The starting design is a 122-residue nanobody that sits against a helical patch and adjoining loop of its target, an antitoxin Xre/MbcA/ParS-like toxin-binding domain-containing protein from an unclassified Sphingopyxis. Every structure and outcome here is computed, and none was measured in a lab.

Target: MMETSSEAQSRVLSEAVARVAALWSIGDDMLGEILGIAGNRAADLRNGTFRLARPDPAFRAGQYLVRLFQELAVLIGDDRSVMAWLQTENMDLGGRPIDLVRTEGGSRELLSYVETRRHRPDSGGAK

Starting nanobody, numbered sequentially along the chain: EVKLVESGGGLVQPGGSLRLSCAASGFISSSYMGAWYRQTPGKQRDLVADILPNGNTRYGDSVKGRFTISRDNTKNTVYLQMNSLKPEDTAVYYCTAIFLDRSDPFRFYKSWGQGTQVTVSS

This is the structural model for those sequences.
Amino acid sequence: MMETSSEAQSRVLSEAVARVAALWSIGDDMLGEILGIAGNRAADLRNGTFRLARPDPAFRAGQYLVRLFQELAVLIGDDRSVMAWLQTENMDLGGRPIDLVRTEGGSRELLSYVETRRHRPDSGGAK
Amino acid sequence: EVKLVESGGGLVQPGGSLRLSCAASGFISSSYMGAWYRQTPGKQRDLVADILPNGNTRYGDSVKGRFTISRDNTKNTVYLQMNSLKPEDTAVYYCTAIFLDRSDPFRFYKSWGQGTQVTVSS
């Protein structure tokens, strides 16, 4: 039985979201806030019994989270430094980045901030 | 500028304990990742333990269960409690701190202490 392209996208995204949550020590309740789903559904996502799928808004929220992880890995590097950065008051954002990822809107704002910073000529010279 | 001062090293018999301290001074923030590394002659520095601003800890495999890293943010000090010491723990122990640049929160800088010798000898 072959997996469709849509089913593959749902599986790959869901596995990536679960991995990011583990790496960033995000619990079920917080993951639920990030994705706009109940905490018990976030727990099901982690154990593989629930998958994010279109057209659920949680699918897009998961895409933002994974994209944010990818961008921070390039800009900052190792996972430990990314975790420290997420937990630190950021004057440009007026708060801790980890608090922004609690909503889809905050994750989108944070992703825009990180992407803008990565593309500034003076900040990317060594990459 | 930030300075790190290690203390607490010394000579101890196998099975003994030592407590290392790493005091940070200068531009001080509770938002730094503290770490201890160790180095034997001719080898690279190896991670012993680190601790995030929120208190989350990580340990090297060879010290897990025997060493405990902790921090006191009111004193800007990171500690390494070393129990059940073995001869293979003999090394120079370096503390480090990773800070965010105040003018660019995507830039880090890393400070190292001068090192403190720990010798475990029967």

The binder's CDR2 gathers around target Arg80: Asp50 forms a salt bridge, Asn56 makes hydrogen bonds, and Arg58 brings a like charge close. Binder Asn54 hydrogen-bonds to target Gln87. From CDR3, Phe106 rests among the target's Leu75, Ile76, Trp85, Tyr113, Val114 and Arg117. Every swap is made in the binder and judged against the template, the best design so far.

Trial 1 swaps Asp50 to Tyr and Thr57 to Asp, and predicted affinity is far lower. Asp50 paired with target Arg80, which Thr57 only grazed. The variant cannot be placed reliably, so the lost charge pairing is only a plausible cause.

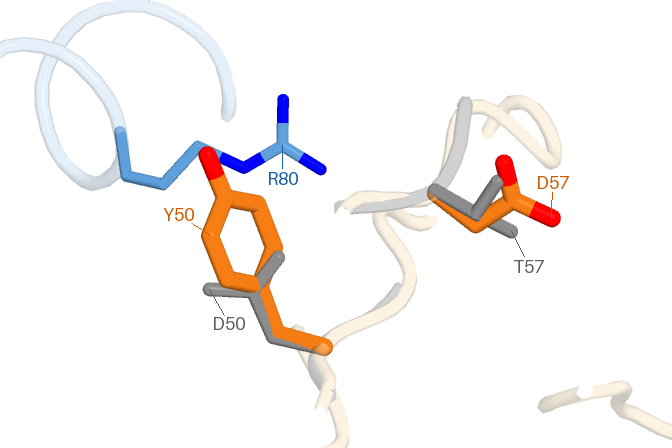
Asp50 to Tyr and Thr57 to Asp, overlaid on the template's pose near target Arg80, with old side chains gray, new ones orange and target residues blue. Here and below, any dashes link polar atoms that lie close in one sampled model; the discussion ignores those that don't recur across predictions.

Trial 2, Asn54 to Asp with Leu100 to Pro, is superior by the score and becomes the template. Asp54 keeps the hydrogen bonds to target Gln87, while Pro100 stays against target Thr88 but leaves Trp85. Proline may stiffen CDR3 helpfully, though this trial cannot separate the swaps.

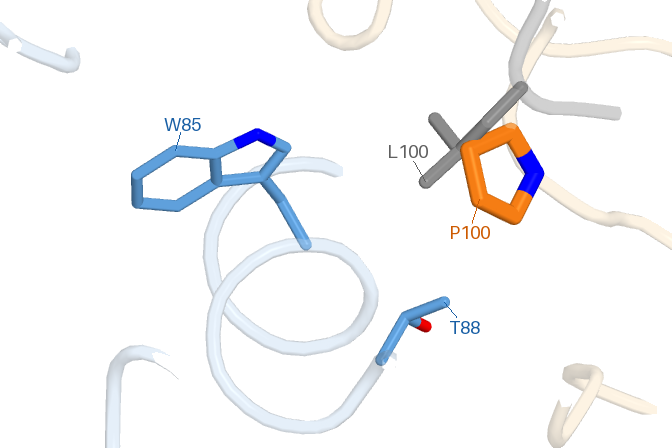
Leu100 to Pro beside target Trp85 and Thr88.

In trial 3, Asp50 to Glu, Asp54 to Ile and Phe106 to Met have a negative predicted effect. Glu50 retains the salt bridge and Met106 the same neighbors, but Ile54 loses a side-chain hydrogen bond to target Gln87. Binder Leu52 and Asn56 also loosen around target Arg80, and new contacts elsewhere apparently fail to compensate.

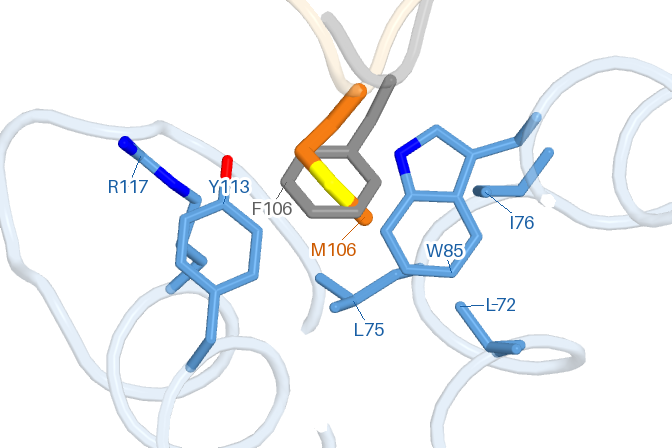
Phe106 to Met among target Leu75, Ile76, Trp85, Tyr113 and Arg117.

Trial 4 brings Asp104 to Asn and Phe108 to Leu. Predicted affinity is higher, and both are kept. Asp104 initially paired with target Arg117 but has no stable partner in the template, and Asn104 merely brushes target Gly124. Leu108 keeps target Ser81 while giving up Ile76 and Trp85. These contacts do not explain the gain.

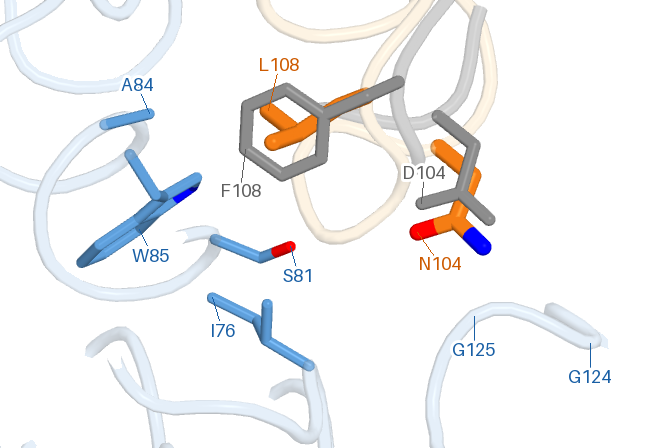
Phe108 to Leu and Asp104 to Asn, with target Ile76, Ser81, Trp85 and Gly124.

Trial 5 combines Ser31 to Asn, Gly34 to Met and Arg58 to Glu. The predicted effect is positive, and all three join the template. Glu58 replaces a like charge beside target Arg80 with a salt bridge, an appealing explanation, though not tested alone. Position 31 stays marginal and 34 has no lasting contact, while binder Tyr32 and Met33 settle against target Thr88 and Arg80, respectively.

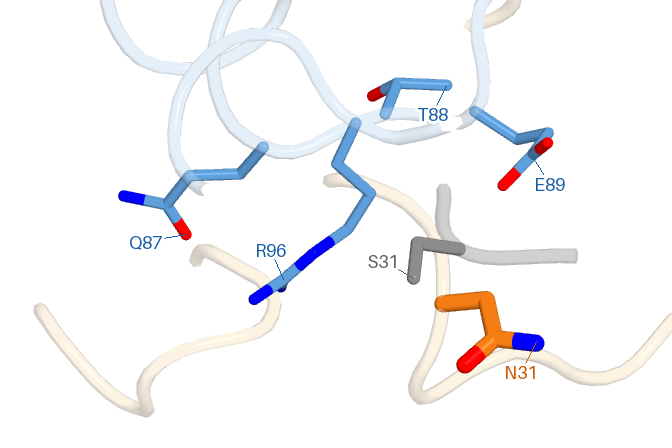
Ser31 to Asn near target Gln87, Thr88, Glu89 and Arg96.

With Met33 to Ala and Asn56 to Asp, trial 6 is inferior by the score. Asp56 turns a hydrogen bond to target Arg80 into a salt bridge, but Ala33 gives up methionine's packing against Arg80 and Ala84. That loss may outweigh another acid near an arginine already supplied with them.

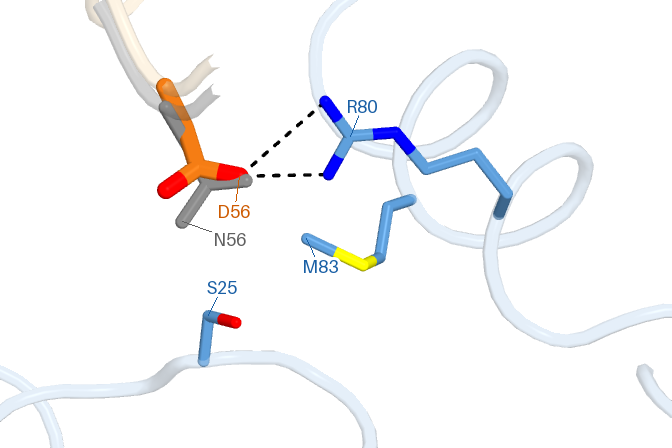
Asn56 to Asp beside target Ser25, Arg80 and Met83.

Trial 7 swaps Asn104 to Val and Phe106 to Leu, giving lower predicted affinity. Val104 only skims target Asp122. Leu106 still reaches target Ile76, Trp85 and Arg117 but loses Leu72, Leu75, Tyr113 and Val114, suggesting that it underfills this largely hydrophobic pocket.

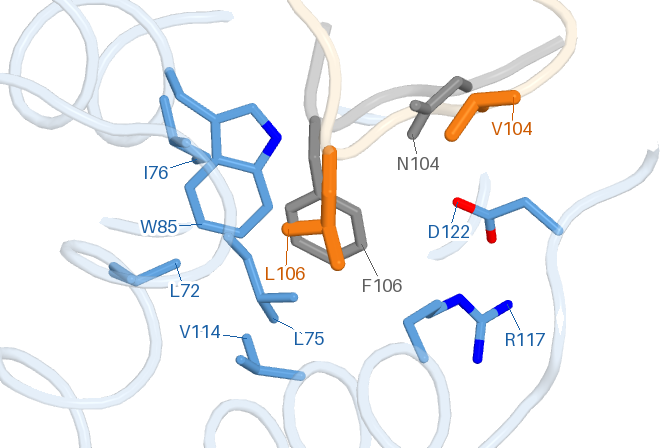
Phe106 to Leu and Asn104 to Val, with target Ile76, Trp85, Arg117 and Asp122.

For trial 8, Asp50 to Gln, Pro53 to Thr and Phe106 to Ile, the predicted effect is strongly negative. No trustworthy pose emerges. The swaps remove a charge facing target Arg80, a proline resting on Gln87 and the aromatic ring in the pocket, and any of these could matter.

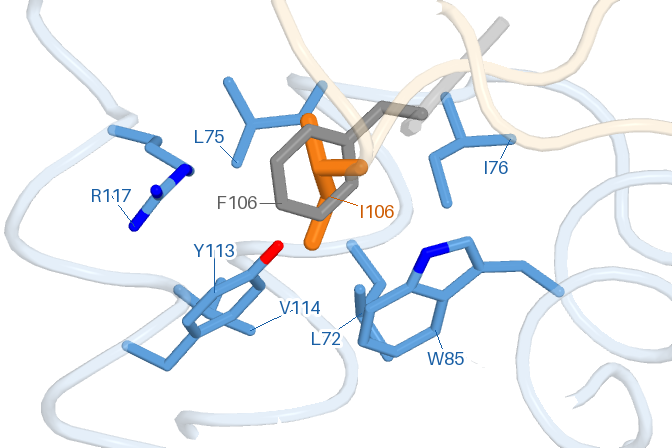
Phe106 to Ile, with target residues including Leu75, Trp85 and Tyr113.

Predicted affinity after Asn31 to Ser and Asn56 to Leu, in trial 9, is lower. Position 31 remains peripheral. Leu56 preserves the backbone hydrogen bond to target Arg80, but its nonpolar side chain cannot supply asparagine's, which may be the cost. Binder Leu52 also slips off target Gln87.

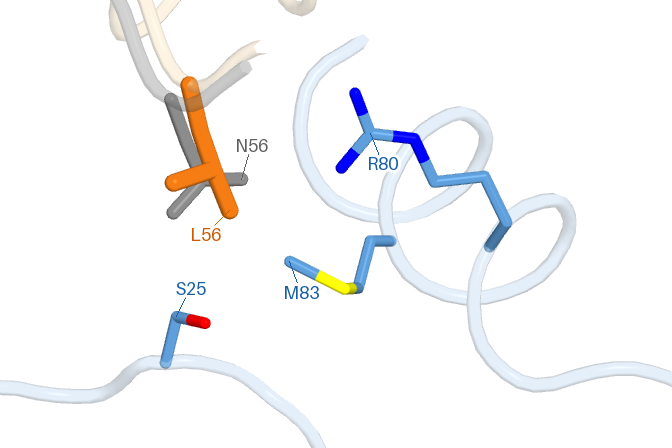
Asn56 to Leu near target Ser25, Arg80 and Met83.

Trial 10 makes the swaps Pro53 to Ser, Glu58 to Gln and Arg107 to Tyr, and is far inferior by the score. Ser53 gains hydrogen bonds to target Gln87 and Arg96, and position 107 stays unengaged. Gln58 still lies against target Arg80 but without the salt bridge, and binder Met33 loses that arginine too. Together with trial 5, this suggests a negative charge matters at 58.

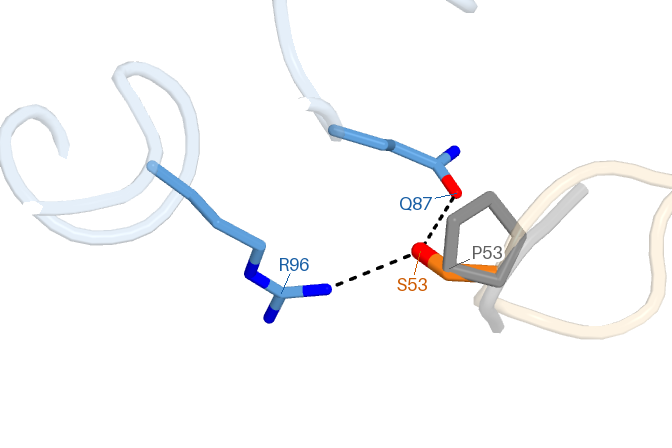
Pro53 to Ser beside target Gln87 and Arg96.

In trial 11, Met33 to Trp, Asp54 to Tyr and Arg107 to Asp leave predicted affinity much lower. The rings reach further, Trp33 to target Ser81 and Tyr54 to target Arg96, Ile98 and Asp99, while Asp107 finds no partner. However, position 54 loses its side-chain hydrogen bond to target Gln87, and binder Asn56 switches one from Arg80 to Gln87. The bulk may disturb CDR2's polar network.

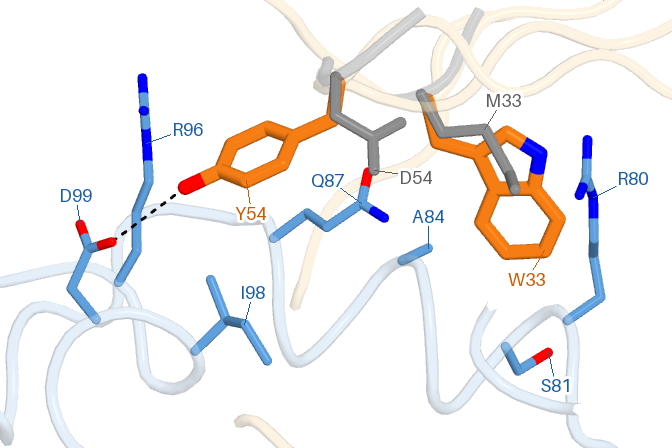
Asp54 to Tyr and Met33 to Trp, with target Arg80, Ser81, Gln87, Arg96 and Asp99.

Trial 12 pairs Asp50 to Pro with Leu52 to Asp, to a large negative predicted effect. In the template, Asp50 pairs with target Arg80, and Leu52 lies across Arg80, Met83, Ala84 and Gln87. The variant's placement is uncertain, but losing both the salt bridge and the hydrophobic cover is probably costly.

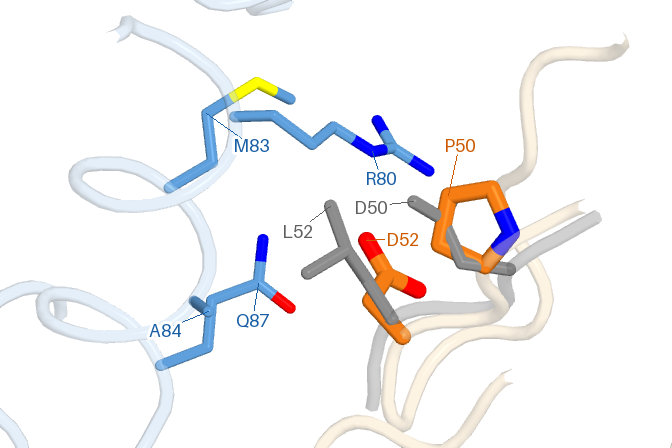
Leu52 to Asp and Asp50 to Pro, overlaid on the template's pose by target Arg80, Met83, Ala84 and Gln87.

Asp54 to Asn and Pro105 to Gly make trial 13 inferior by the score. Asn54 holds its backbone hydrogen bond to target Gln87 but here lacks the side-chain one. Gly105 keeps the backbone bond to target Trp85, although its flexibility may loosen the loop.

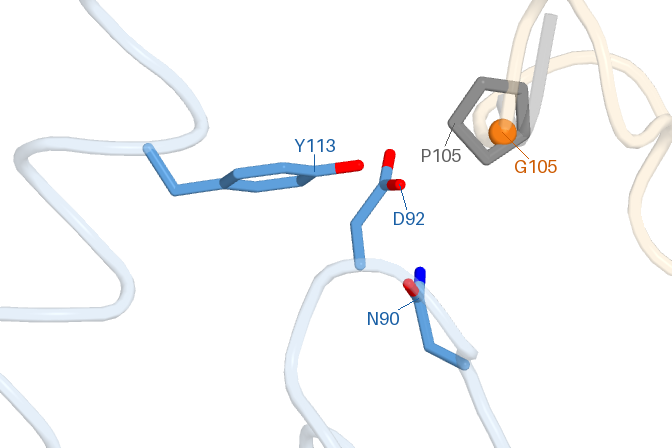
Pro105 to Gly near target Asn90, Asp92 and Tyr113.

Trial 14 swaps Ile28 to Thr, Met33 to Ala and Tyr109 to Arg, and the predicted effect is negative. Positions 28 and 109 make no consistent contact before or after. Ala33 again surrenders packing against target Arg80 and Ala84, echoing trial 6 without isolating the cause.

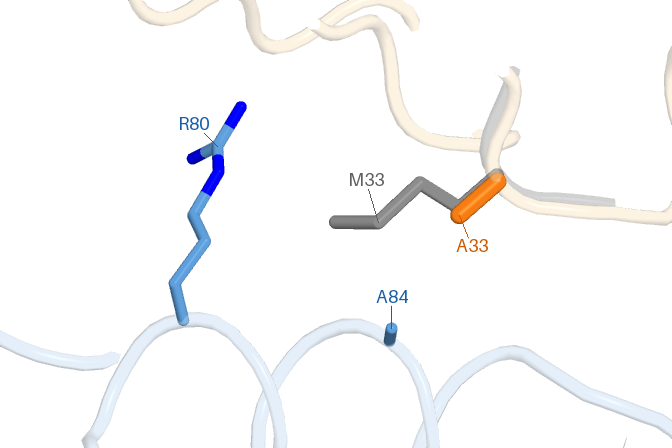
Met33 to Ala beside target Arg80 and Ala84.

With Pro105 to Lys and Phe106 to Tyr, trial 15 has far lower predicted affinity. There is no dependable pose to inspect. Lysine may unsettle the backbone that bonded to target Trp85, or tyrosine's hydroxyl may fit poorly in the greasy pocket.

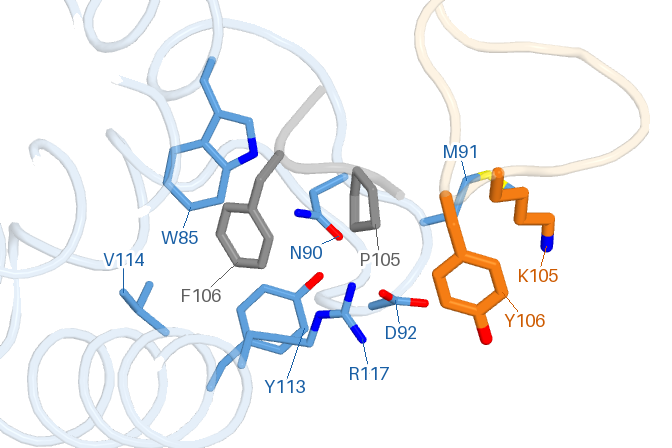
Phe106 to Tyr and Pro105 to Lys, overlaid on the template's pose near target Trp85, Asn90, Tyr113 and Arg117.

Trial 16, Tyr32 to Pro with Phe106 to Leu, is greatly inferior by the score. Pro32 lets go of target Thr88, and binder Met33 comes off Arg80. Leu106 loses target Leu72, Leu75 and Ile76, so packing seems to suffer in CDR1 and CDR3 together.

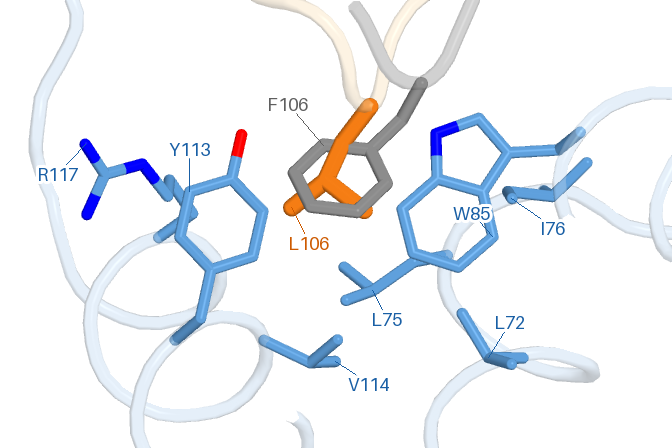
Phe106 to Leu among target Leu72, Leu75, Ile76, Trp85 and Tyr113.

The best design is the template from trial 5, carrying Ser31 to Asn, Gly34 to Met, Asn54 to Asp, Arg58 to Glu, Leu100 to Pro, Asp104 to Asn and Phe108 to Leu. Its predicted affinity is far higher than the starting design's, and its interface is modelled with confidence.

Final nanobody: EVKLVESGGGLVQPGGSLRLSCAASGFISSNYMMAWYRQTPGKQRDLVADILPDGNTEYGDSVKGRFTISRDNTKNTVYLQMNSLKPEDTAVYYCTAIFPDRSNPFRLYKSWGQGTQVTVSS

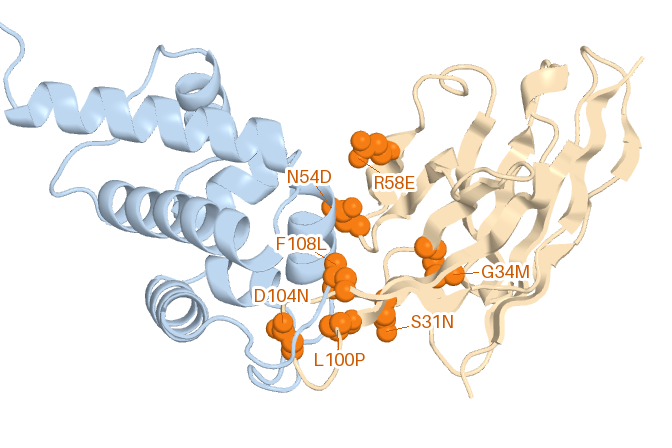
The whole final complex, with the target pale blue, the binder pale orange and side chains that differ from the start as orange spheres.

Because every trial bundles swaps, the lessons for single positions are inferences. The predictions favor a binder that surrounds target Arg80 with acids at 50 and 58, a hydrogen-bonding Asn56, and medium-sized hydrophobic side chains at 33 and 52. They also favor Pro53 and a small, polar Asp54 against target Gln87, Tyr32 and Pro100 against target Thr88, and Pro105 followed by Phe106 to fill the pocket around target Trp85. They disfavor removing the negative charge at 50 or 58, trimming 33 to alanine, placing bulky rings at 33 and 54, and exchanging Phe106 for an aliphatic side chain or tyrosine.